Target, a putative 2-succinyl-6-hydroxy-2,4-cyclohexadiene-1-carboxylate synthase from Shewanella: MLAYRSEGDRSKPVLVLLHGFLGDKHDWQAVLARLSRHFHCIALDLPGHGDSPALEGDPHSPGFNRVVAQILSTLDKLKVSRFHLLGYSLGGRIALHLADQAQERLLSIHLESCHPGLVSDDERNLRLEQDAAWQQKLLSLPITDFLSLWYQQGVFASLNDEQRHKLIQARSHNRPAALASIYLPTSLGHQADLSSQTEQSTLNWHYYVGLQDDKFLALAKAWQAKQKISLYRVPGAGHNVHLAQPEAFCDLLIAQLRTQA

Starting design, a 90-residue minibinder: SSDEEDDEEDDAFAQIAARLGLSYTFIASILKLYSAVRKGMPKGSPEFKRIARAGNRAAAELRRRVRASDDISPDDMAVLRRVFRALAQQ

This is the structural model for those sequences.
Amino acid sequence: MLAYRSEGDRSKPVLVLLHGFLGDKHDWQAVLARLSRHFHCIALDLPGHGDSPALEGDPHSPGFNRVVAQILSTLDKLKVSRFHLLGYSLGGRIALHLADQAQERLLSIHLESCHPGLVSDDERNLRLEQDAAWQQKLLSLPITDFLSLWYQQGVFASLNDEQRHKLIQARSHNRPAALASIYLPTSLGHQADLSSQTEQSTLNWHYYVGLQDDKFLALAKAWQAKQKISLYRVPGAGHNVHLAQPEAFCDLLIAQLRTQA
Amino acid sequence: SSDEEDDEEDDAFAQIAARLGLSYTFIASILKLYSAVRKGMPKGSPEFKRIARAGNRAAAELRRRVRASDDISPDDMAVLRRVFRALAQQ
Repeated sequence: MLAYRSEGDRSKPVLVLLHGFLGDKHDWQAVLARLSRHFHCIALDLPGHGDSPALEGDPHSPGFNRVVAQILSTLDKLKVSRFHLLGYSLGGRIALHLADQAQERLLSIHLESCHPGLVSDDERNLRLEQDAAWQQKLLSLPITDFLSLWYQQGVFASLNDEQRHKLIQARSHNRPAALASIYLPTSLGHQADLSSQTEQSTLNWHYYVGLQDDKFLALAKAWQAKQKISLYRVPGAGHNVHLAQPEAFCDLLIAQLRTQA
Repeated sequence: SSDEEDDEEDDAFAQIAARLGLSYTFIASILKLYSAVRKGMPKGSPEFKRIARAGNRAAAELRRRVRASDDISPDDMAVLRRVFRALAQQ
């Protein structure tokens, strides 16, 4: 059973929140006070994160199906049959797989700064090589040295030095072996191209991206040109929109959640 | 130009490229290069060179599709020409 944080009136519609790599259920702290006024919020710890157990199985084989199964098993034990789903980054890519496997469980889907899938095997193979190298660093370096390298990546260019230092400190309690159980199995290189699943979906697809996140802004615009998604562009935010602009993020999310039947 | 004008141009371009069958990852690569050019990213930087390599590969594929098409409107062609012209200037 995955660990979780529950807030809000249990009689209200359920909103499930999935954090990104290195995160946990407390990453949603800045938004939960407002969201829980309208929804029964369930913020999960993904496998290998927070208080959740490591992902079981072969760490060199694809793990998305195993992660989705653990999420659904946890929600079944909580007697949650249907829910709104919000996923950030890795959590968004997991949300895409959940929608692909169990769309009937979803009331709506909300994606923050996530990649819907590489389109070629060459790109997927290159990504697997890159993620294997990151996994080696994760297992061989002190956690704070790993985090220092991790947050220097271009996707985090909008962070200043103080913000970066605070994240490193906040993430220093992560368990490297537990993280490694999920990191490579949920590599973008193991992910199919899920960008066209909206064609057969009866759901409304909502995507949230920061204007300072050049890569994911370009990706979101391109995805919207090919597929029916609603795109919300958030000024003053980089890759982590709910952290950078929690009030604007809540305004958008609550507005879309309230328009669902 | 303003962020709103850039978004409108990007959206117009992306719609045209999508109608011509370009993959969304190629569309994204071109948009990222176009954004880097608009922002004046240093052309000698390793970051710009990576962005330009991916964007120019995608642009070459789009140019092939444009040449093969016989139903691109004058307004759509004007959008394509502006983007291609900007990419060619690095």

The site centers on a helical stretch of the target from Asp214 to Lys226, flanked by a loop carrying Pro116 and Val119 and by Arg233 on a strand. The binder's first helix presents acidic side chains to Lys221 and Arg233, while its second lies along Leu219 and Ala222. All structures and changes in binding described here are computed, and none has been checked by experiment. Each candidate is made from the best design so far, the incumbent, and compared with it. Edits are always to the binder.

## Candidate 1

Ala14 to Leu with Ala28 to Val is predicted to bind far more weakly, and the complex cannot be modeled reliably. In the incumbent, Ala14 grazes the target's Lys221 and Ala225, and Ala28 sits against Leu219. Both alanines face the target helix, so larger side chains may hold the binder away from it. Either edit could be responsible.

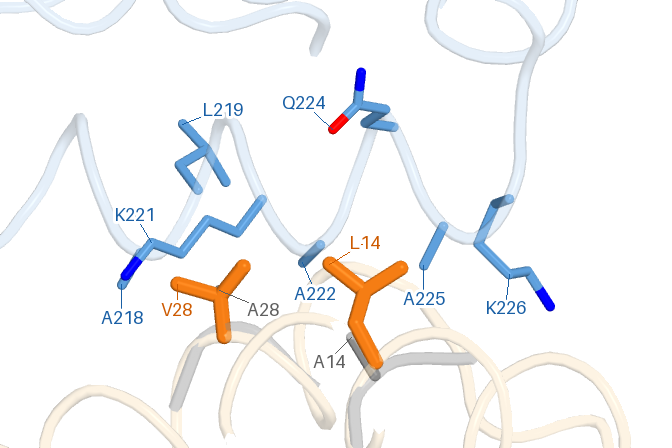
Ala14 to Leu and Ala28 to Val, laid onto the incumbent's pose near Leu219, Lys221 and Ala225, with old side chains gray, new ones orange and target residues blue. Throughout, dashed lines are the polar contacts of just the one model drawn; the text goes by what most predictions agree on, which may be fewer bonds.

## Candidate 2

Asp10 to Trp with Gln15 to Phe is predicted to be strongly deleterious. No dependable binding mode emerges. Asp10 forms a salt bridge with the target's Lys221, which tryptophan cannot replace, and Gln15 only brushes Ala225. The lost charge and the added aromatic bulk are both plausible causes.

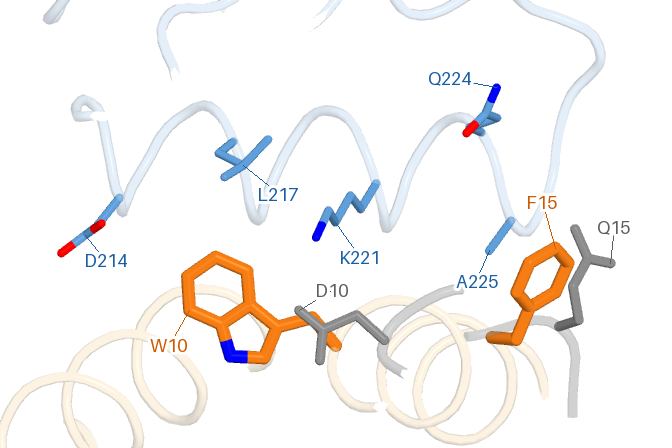
Asp10 to Trp and Gln15 to Phe, with target residues Lys221, Gln224 and Ala225.

## Candidate 3

Ala18 to Phe with Lys39 to Tyr gives a poorer predicted binder. The binder docks differently: where Ala18 rests on the target's Ala225 and Lys226, Phe18 meets Pro235, Gly236 and Gln245. Lys39's salt bridge to Asp214 disappears, and Tyr39 finds no lasting partner. The ring at position 18 may not fit the original site, though the lost bridge could also prompt the move.

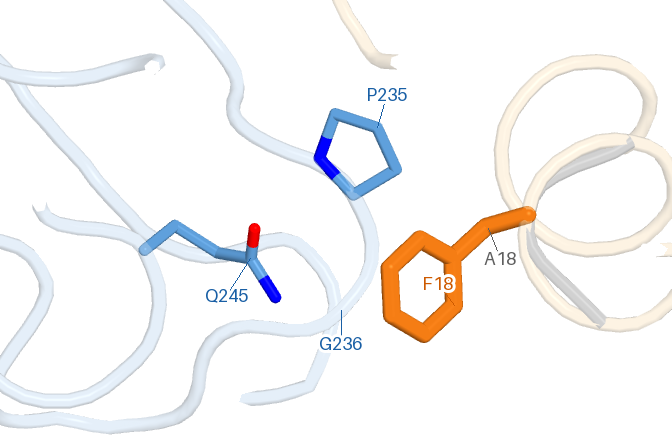
Ala18 to Phe beside target residues Pro235, Gly236 and Gln245, with the incumbent laid onto the candidate's pose.

## Candidate 4

Asp7 to Tyr with Ser23 to Tyr is expected to be a much weaker binder. Its placement on the target is uncertain. Asp7 bridges to the target's Lys221 and Arg233, a basic patch well suited to a carboxylate, and tyrosine removes that charge. Ser23, in the binder's loop, lies just within reach of Val119 and Lys226, where a ring might cause crowding.

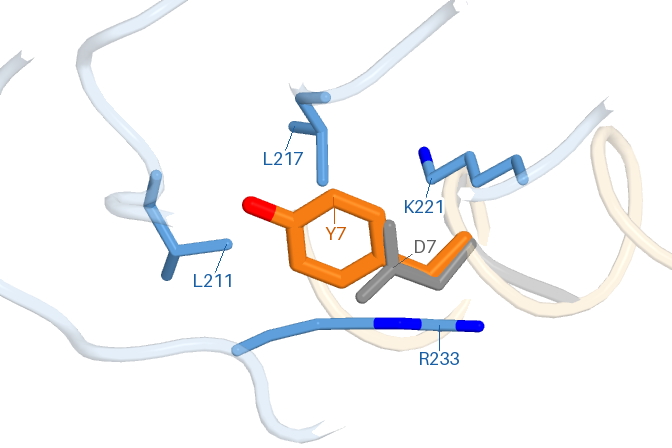
Asp7 to Tyr, laid onto the incumbent's pose near target residues Lys221 and Arg233.

## Candidate 5

Tyr24 to Trp with Leu31 to Phe is predicted to diminish binding sharply, leaving no trustworthy model of the complex. Tyr24 nestles among the target's Pro116, Val119, Ser195, Leu219, Ala222 and Trp223, and hydrogen bonds to the Gly117 backbone. Leu31 leans on Lys221. Tryptophan may be too wide for the pocket, or phenylalanine too bulky beside the helix.

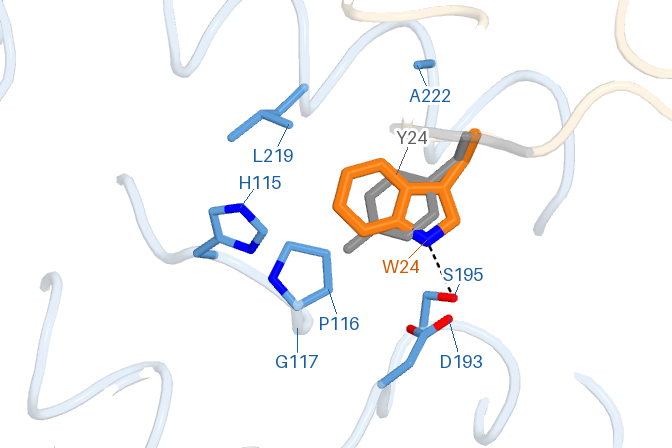
Tyr24 to Trp among target residues Pro116, Gly117, Ser195, Leu219 and Ala222.

## Candidate 6

Asp7 to Pro with Ala28 to Lys yields a far poorer predicted binder. Here too the docking is unresolved. Proline gives up Asp7's salt bridges to the target's Lys221 and Arg233 and may disturb the first helix. Lysine brings a long, charged chain to the place where Ala28's methyl group meets hydrophobic Leu219.

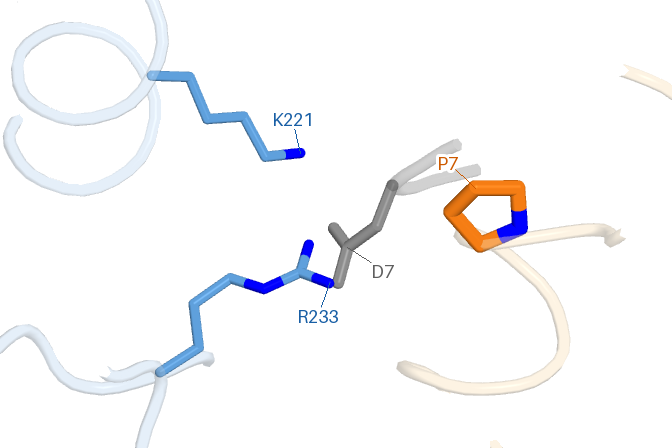
Asp7 to Pro, with target residues Lys221 and Arg233.

## Candidate 7

Glu47 to Arg with Arg67 to Glu is predicted to bind more tightly. Both positions lie in the binder's third helix, and neither has a persistent target contact beforehand. Arg47 now forms a salt bridge with the target's Asp214, Glu67 stays off the interface, and Tyr24 gains contact with Lys226. Replacing an acid with a base near Asp214 is the likeliest explanation, although the edits are not tested separately. This candidate becomes the incumbent, and both edits carry forward.

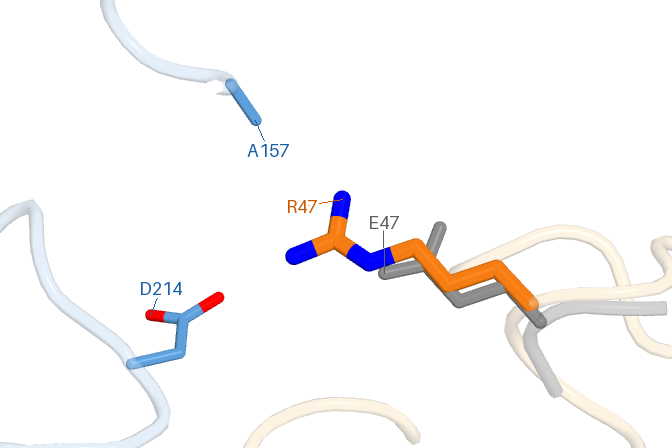
Glu47 to Arg, with target residues Ala157 and Asp214.

## Candidate 8

Ala28 to Val with Leu31 to Met is predicted to be highly deleterious. The binder no longer settles in a well-defined position. In the incumbent, Ala28 fits against the target's Ala218 and Leu219, and Leu31 against Lys221. Both edits keep hydrophobic character, which suggests a problem of shape. Valine branches next to the backbone and is also less favorable in a helix than alanine.

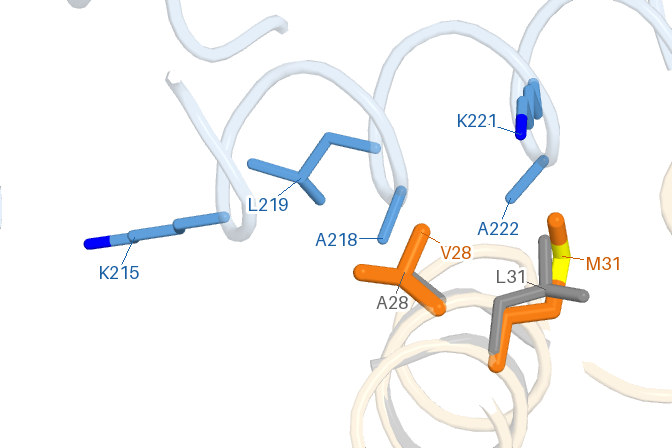
Ala28 to Val and Leu31 to Met, laid onto the incumbent's pose near target residues Ala218, Leu219 and Lys221.

## Candidate 9

Ser23 to Asn with Tyr24 to Leu is predicted to be neutral. Asn23 touches the target's Val119 as serine does. Leu24 keeps Pro116, Ala222 and Trp223 but loses tyrosine's other contacts, including hydrogen bonds to His115 and the Gly117 backbone. The binder's Thr25 also leaves Val119. That so much is lost at so little predicted cost suggests that hydrophobic filling of the pocket matters more than the hydroxyl. The incumbent stays.

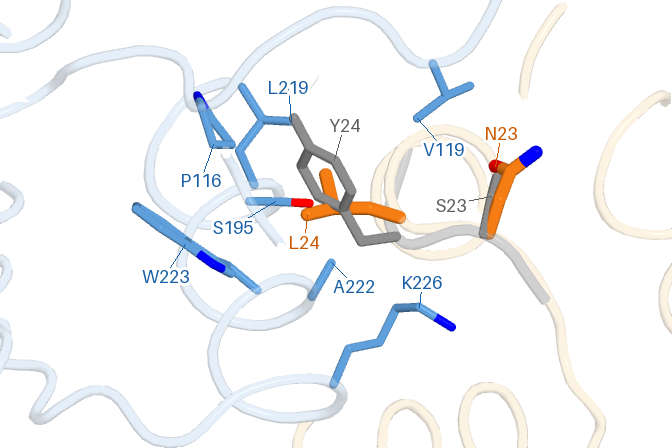
Tyr24 to Leu and Ser23 to Asn, with target residues Pro116, Val119, Ala222 and Trp223.

## Candidate 10

Lys32 to Tyr with Arg47 to Lys is predicted to boost binding greatly. Lys32 lies against the target's Lys215, placing like charges together. Tyr32 removes that pairing and covers both Asp214 and Lys215. Lys47 gives up arginine's bridge to Asp214 and only skims Gly154 and Ala157. Elsewhere in the binder, Lys39 draws against Asp214 and Ala28 loses touch with Ala218.

The tyrosine is the more plausible source of the gain, since a ring can lie along the aliphatic part of a lysine without repelling it, but no candidate isolates it. Both edits pass into the new incumbent.

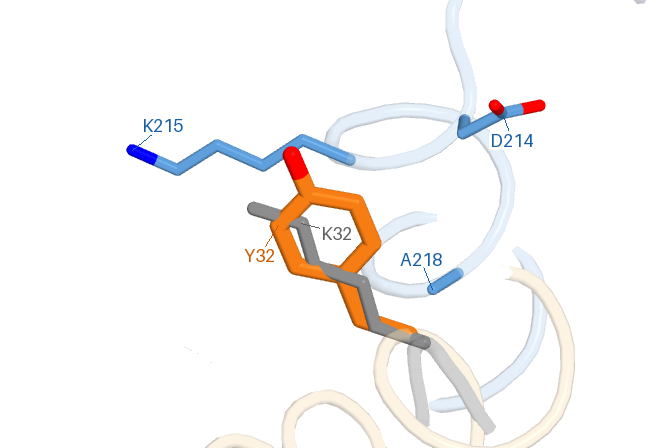
Lys32 to Tyr, with target residues Asp214, Lys215 and Ala218.

## Candidate 11

Asp7 to Gly with Ala28 to Val is predicted to bind much more weakly. No convincing arrangement of the two proteins is found. Glycine removes the salt bridges to the target's Lys221 and Arg233 and may loosen the helix, while valine again adds bulk opposite Leu219. Both positions are already under suspicion, and this pairing cannot separate them.

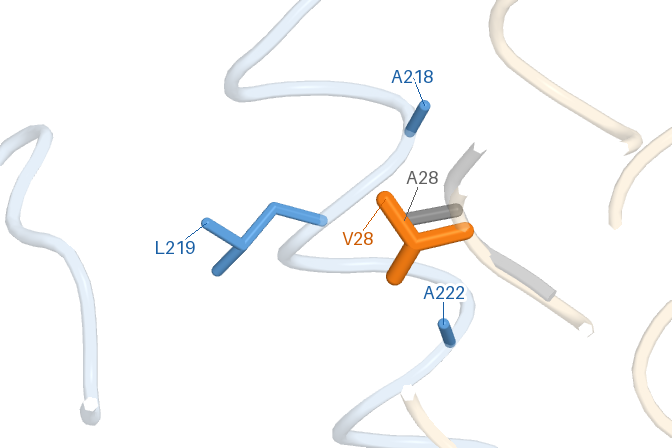
Ala28 to Val, with target residues Ala218, Leu219 and Ala222.

## Candidate 12

Asp11 to Asn with Leu22 to Thr leaves predicted binding about the same. Asp11's salt bridge to the target's Arg233 gives way to faint contact with Lys221 and Arg233, perhaps tolerated because Asp7 and Asp10 remain. Thr22 keeps Leu22's hydrogen bond to Lys226, which runs through the backbone and so needs no particular side chain. Neither edit is kept.

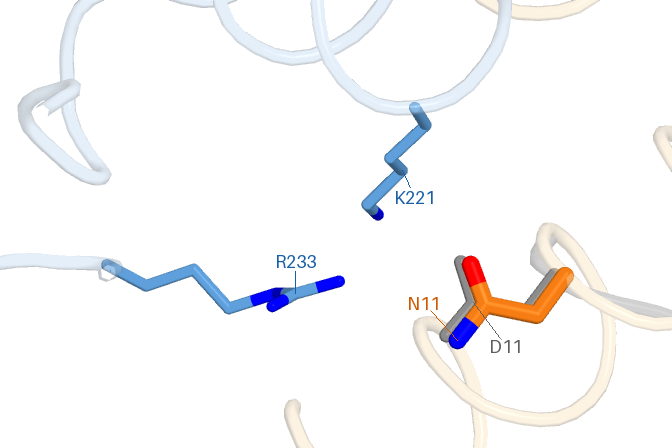
Asp11 to Asn, with target residues Lys221 and Arg233.

## Candidate 13

Gly21 to Gln with Lys39 to Arg is predicted to be neutral. Gln21, in the binder's loop, makes the same marginal contact with the target's Lys226 as glycine. Arg39 reproduces lysine's close contact and salt bridge with Asp214, so either base seems to serve. The incumbent is retained.

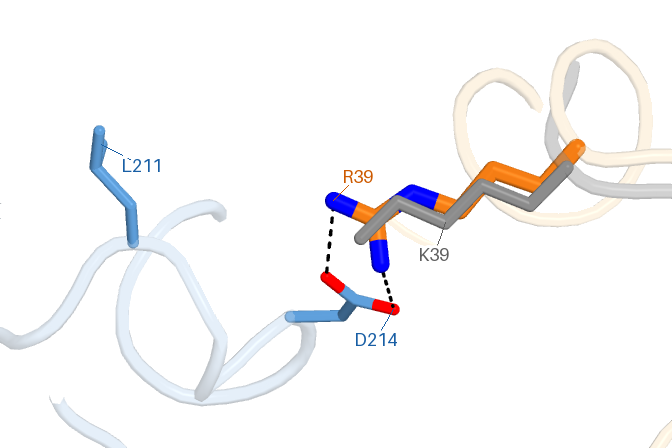
Lys39 to Arg, with target residues Leu211 and Asp214.

## Candidate 14

Gly21 to Leu with Thr25 to Leu is expected to be a far weaker binder, with no credible docked structure. Gly21 scarcely reaches the target's Lys226, whereas Thr25 rests on Val119. Since position 21 accepts glutamine, crowding of the target loop by Leu25 is the more likely cause, though leucine at 21 is not cleared.

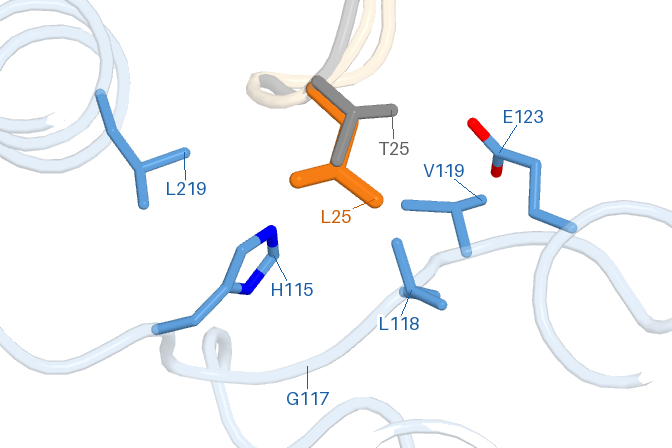
Thr25 to Leu, laid onto the incumbent's pose near target residues Gly117, Leu118, Val119 and Glu123.

## Candidate 15

Gln15 to Asn with Ile27 to Trp is predicted to diminish binding severely. The modeled placement becomes unreliable. In the incumbent, Gln15 contacts the target's Ala225, and Ile27 fits against Ala222 and Lys226. An indole probably needs more room than this helix face offers, while the shorter asparagine may also lose its reach to Ala225.

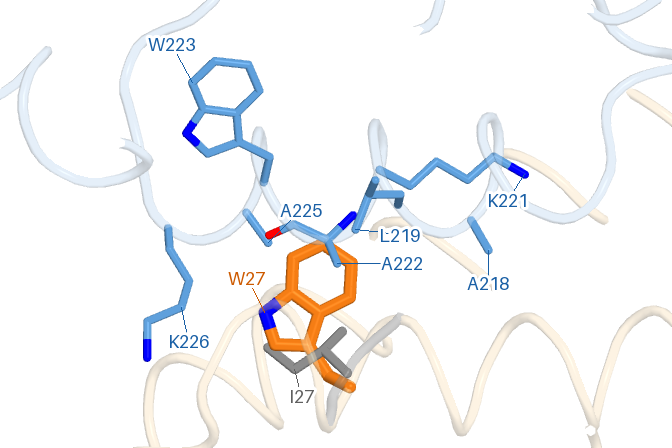
Ile27 to Trp, laid onto the incumbent's pose near target residues Ala222, Ala225 and Lys226.

## Candidate 16

Tyr24 to Arg with Lys39 to Arg is a much poorer predicted binder. The complex again lacks a dependable model. Arg39 preserves the bridge to the target's Asp214 in candidate 13, so suspicion falls on Arg24. It would put a positive charge in the largely hydrophobic pocket that tyrosine fills between Pro116, Ala222 and Trp223, close to Lys226.

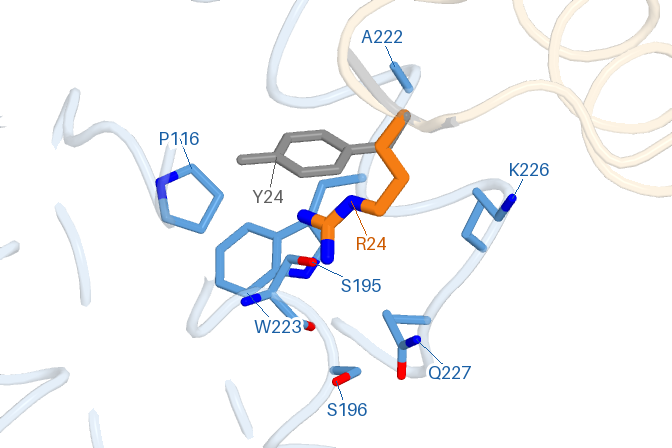
Tyr24 to Arg, laid onto the incumbent's pose near target residues Pro116, Ala222, Trp223 and Lys226.

## Candidate 17

Tyr24 to Gln with Ala28 to Val is predicted to bind far more weakly. Gln24 retains only the target's Ala222 and Trp223, losing Pro116 and the Gly117 hydrogen bond among other contacts. The binder's Ser23 and Thr25 both leave Val119. Val28 still meets Leu219, so valine can be accommodated, though perhaps by pushing the binder off the target loop. Glutamine's polarity may also suit the pocket less well than leucine did.

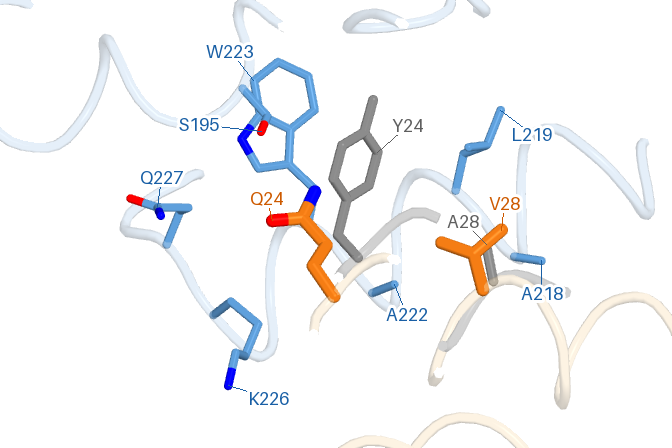
Tyr24 to Gln and Ala28 to Val, with target residues Leu219, Ala222 and Trp223.

## The final design and what the target favors

The best design is candidate 10, which differs from the start by Lys32 to Tyr, Glu47 to Lys and Arg67 to Glu. It is predicted to bind far more tightly than the starting design, and its interface is modeled with confidence.

Final sequence: SSDEEDDEEDDAFAQIAARLGLSYTFIASILYLYSAVRKGMPKGSPKFKRIARAGNRAAAELRRRVEASDDISPDDMAVLRRVFRALAQQ

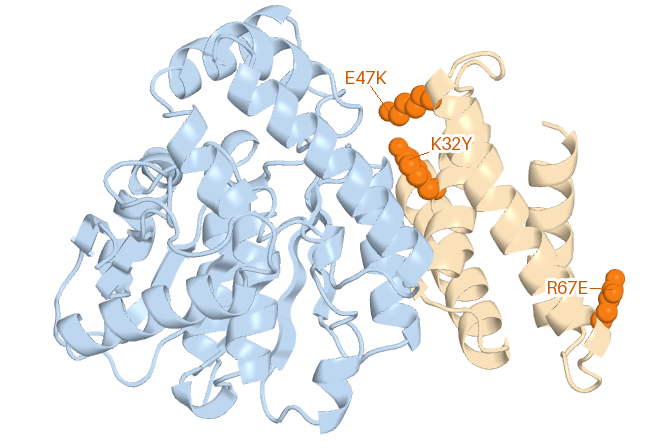
The whole final complex, with the target pale blue, the binder pale orange and the side chains that differ from the start as orange spheres.

The predictions favor a hydrophobic center with matched charges at either end. Because every candidate carries paired edits, the preferences at single positions remain inferences.

At the center, binder position 24 suits tyrosine or leucine, filling the pocket at the target's Pro116, Ala222 and Trp223. Candidates with tryptophan, arginine or glutamine there all fare badly. The surrounding fit appears tight, favoring Ala28 against Leu219, Ile27 against Ala222, Thr25 against Val119, Leu31 against Ala218, and alanine at 14 and 18. Extra bulk on this face is best avoided, especially at 28, where every replacement accompanies a large predicted loss.

Opposite the target's Lys221 and Arg233, the predictions favor acids at binder positions 7 and 10, while 11 tolerates asparagine. Around the target's Asp214 and Lys215, they favor tyrosine over lysine at 32, lysine or arginine at 39, and a base over an acid at 47, which need not form a salt bridge. The binder's loop at 21 to 23 accepts modest polar replacements without predicted gain.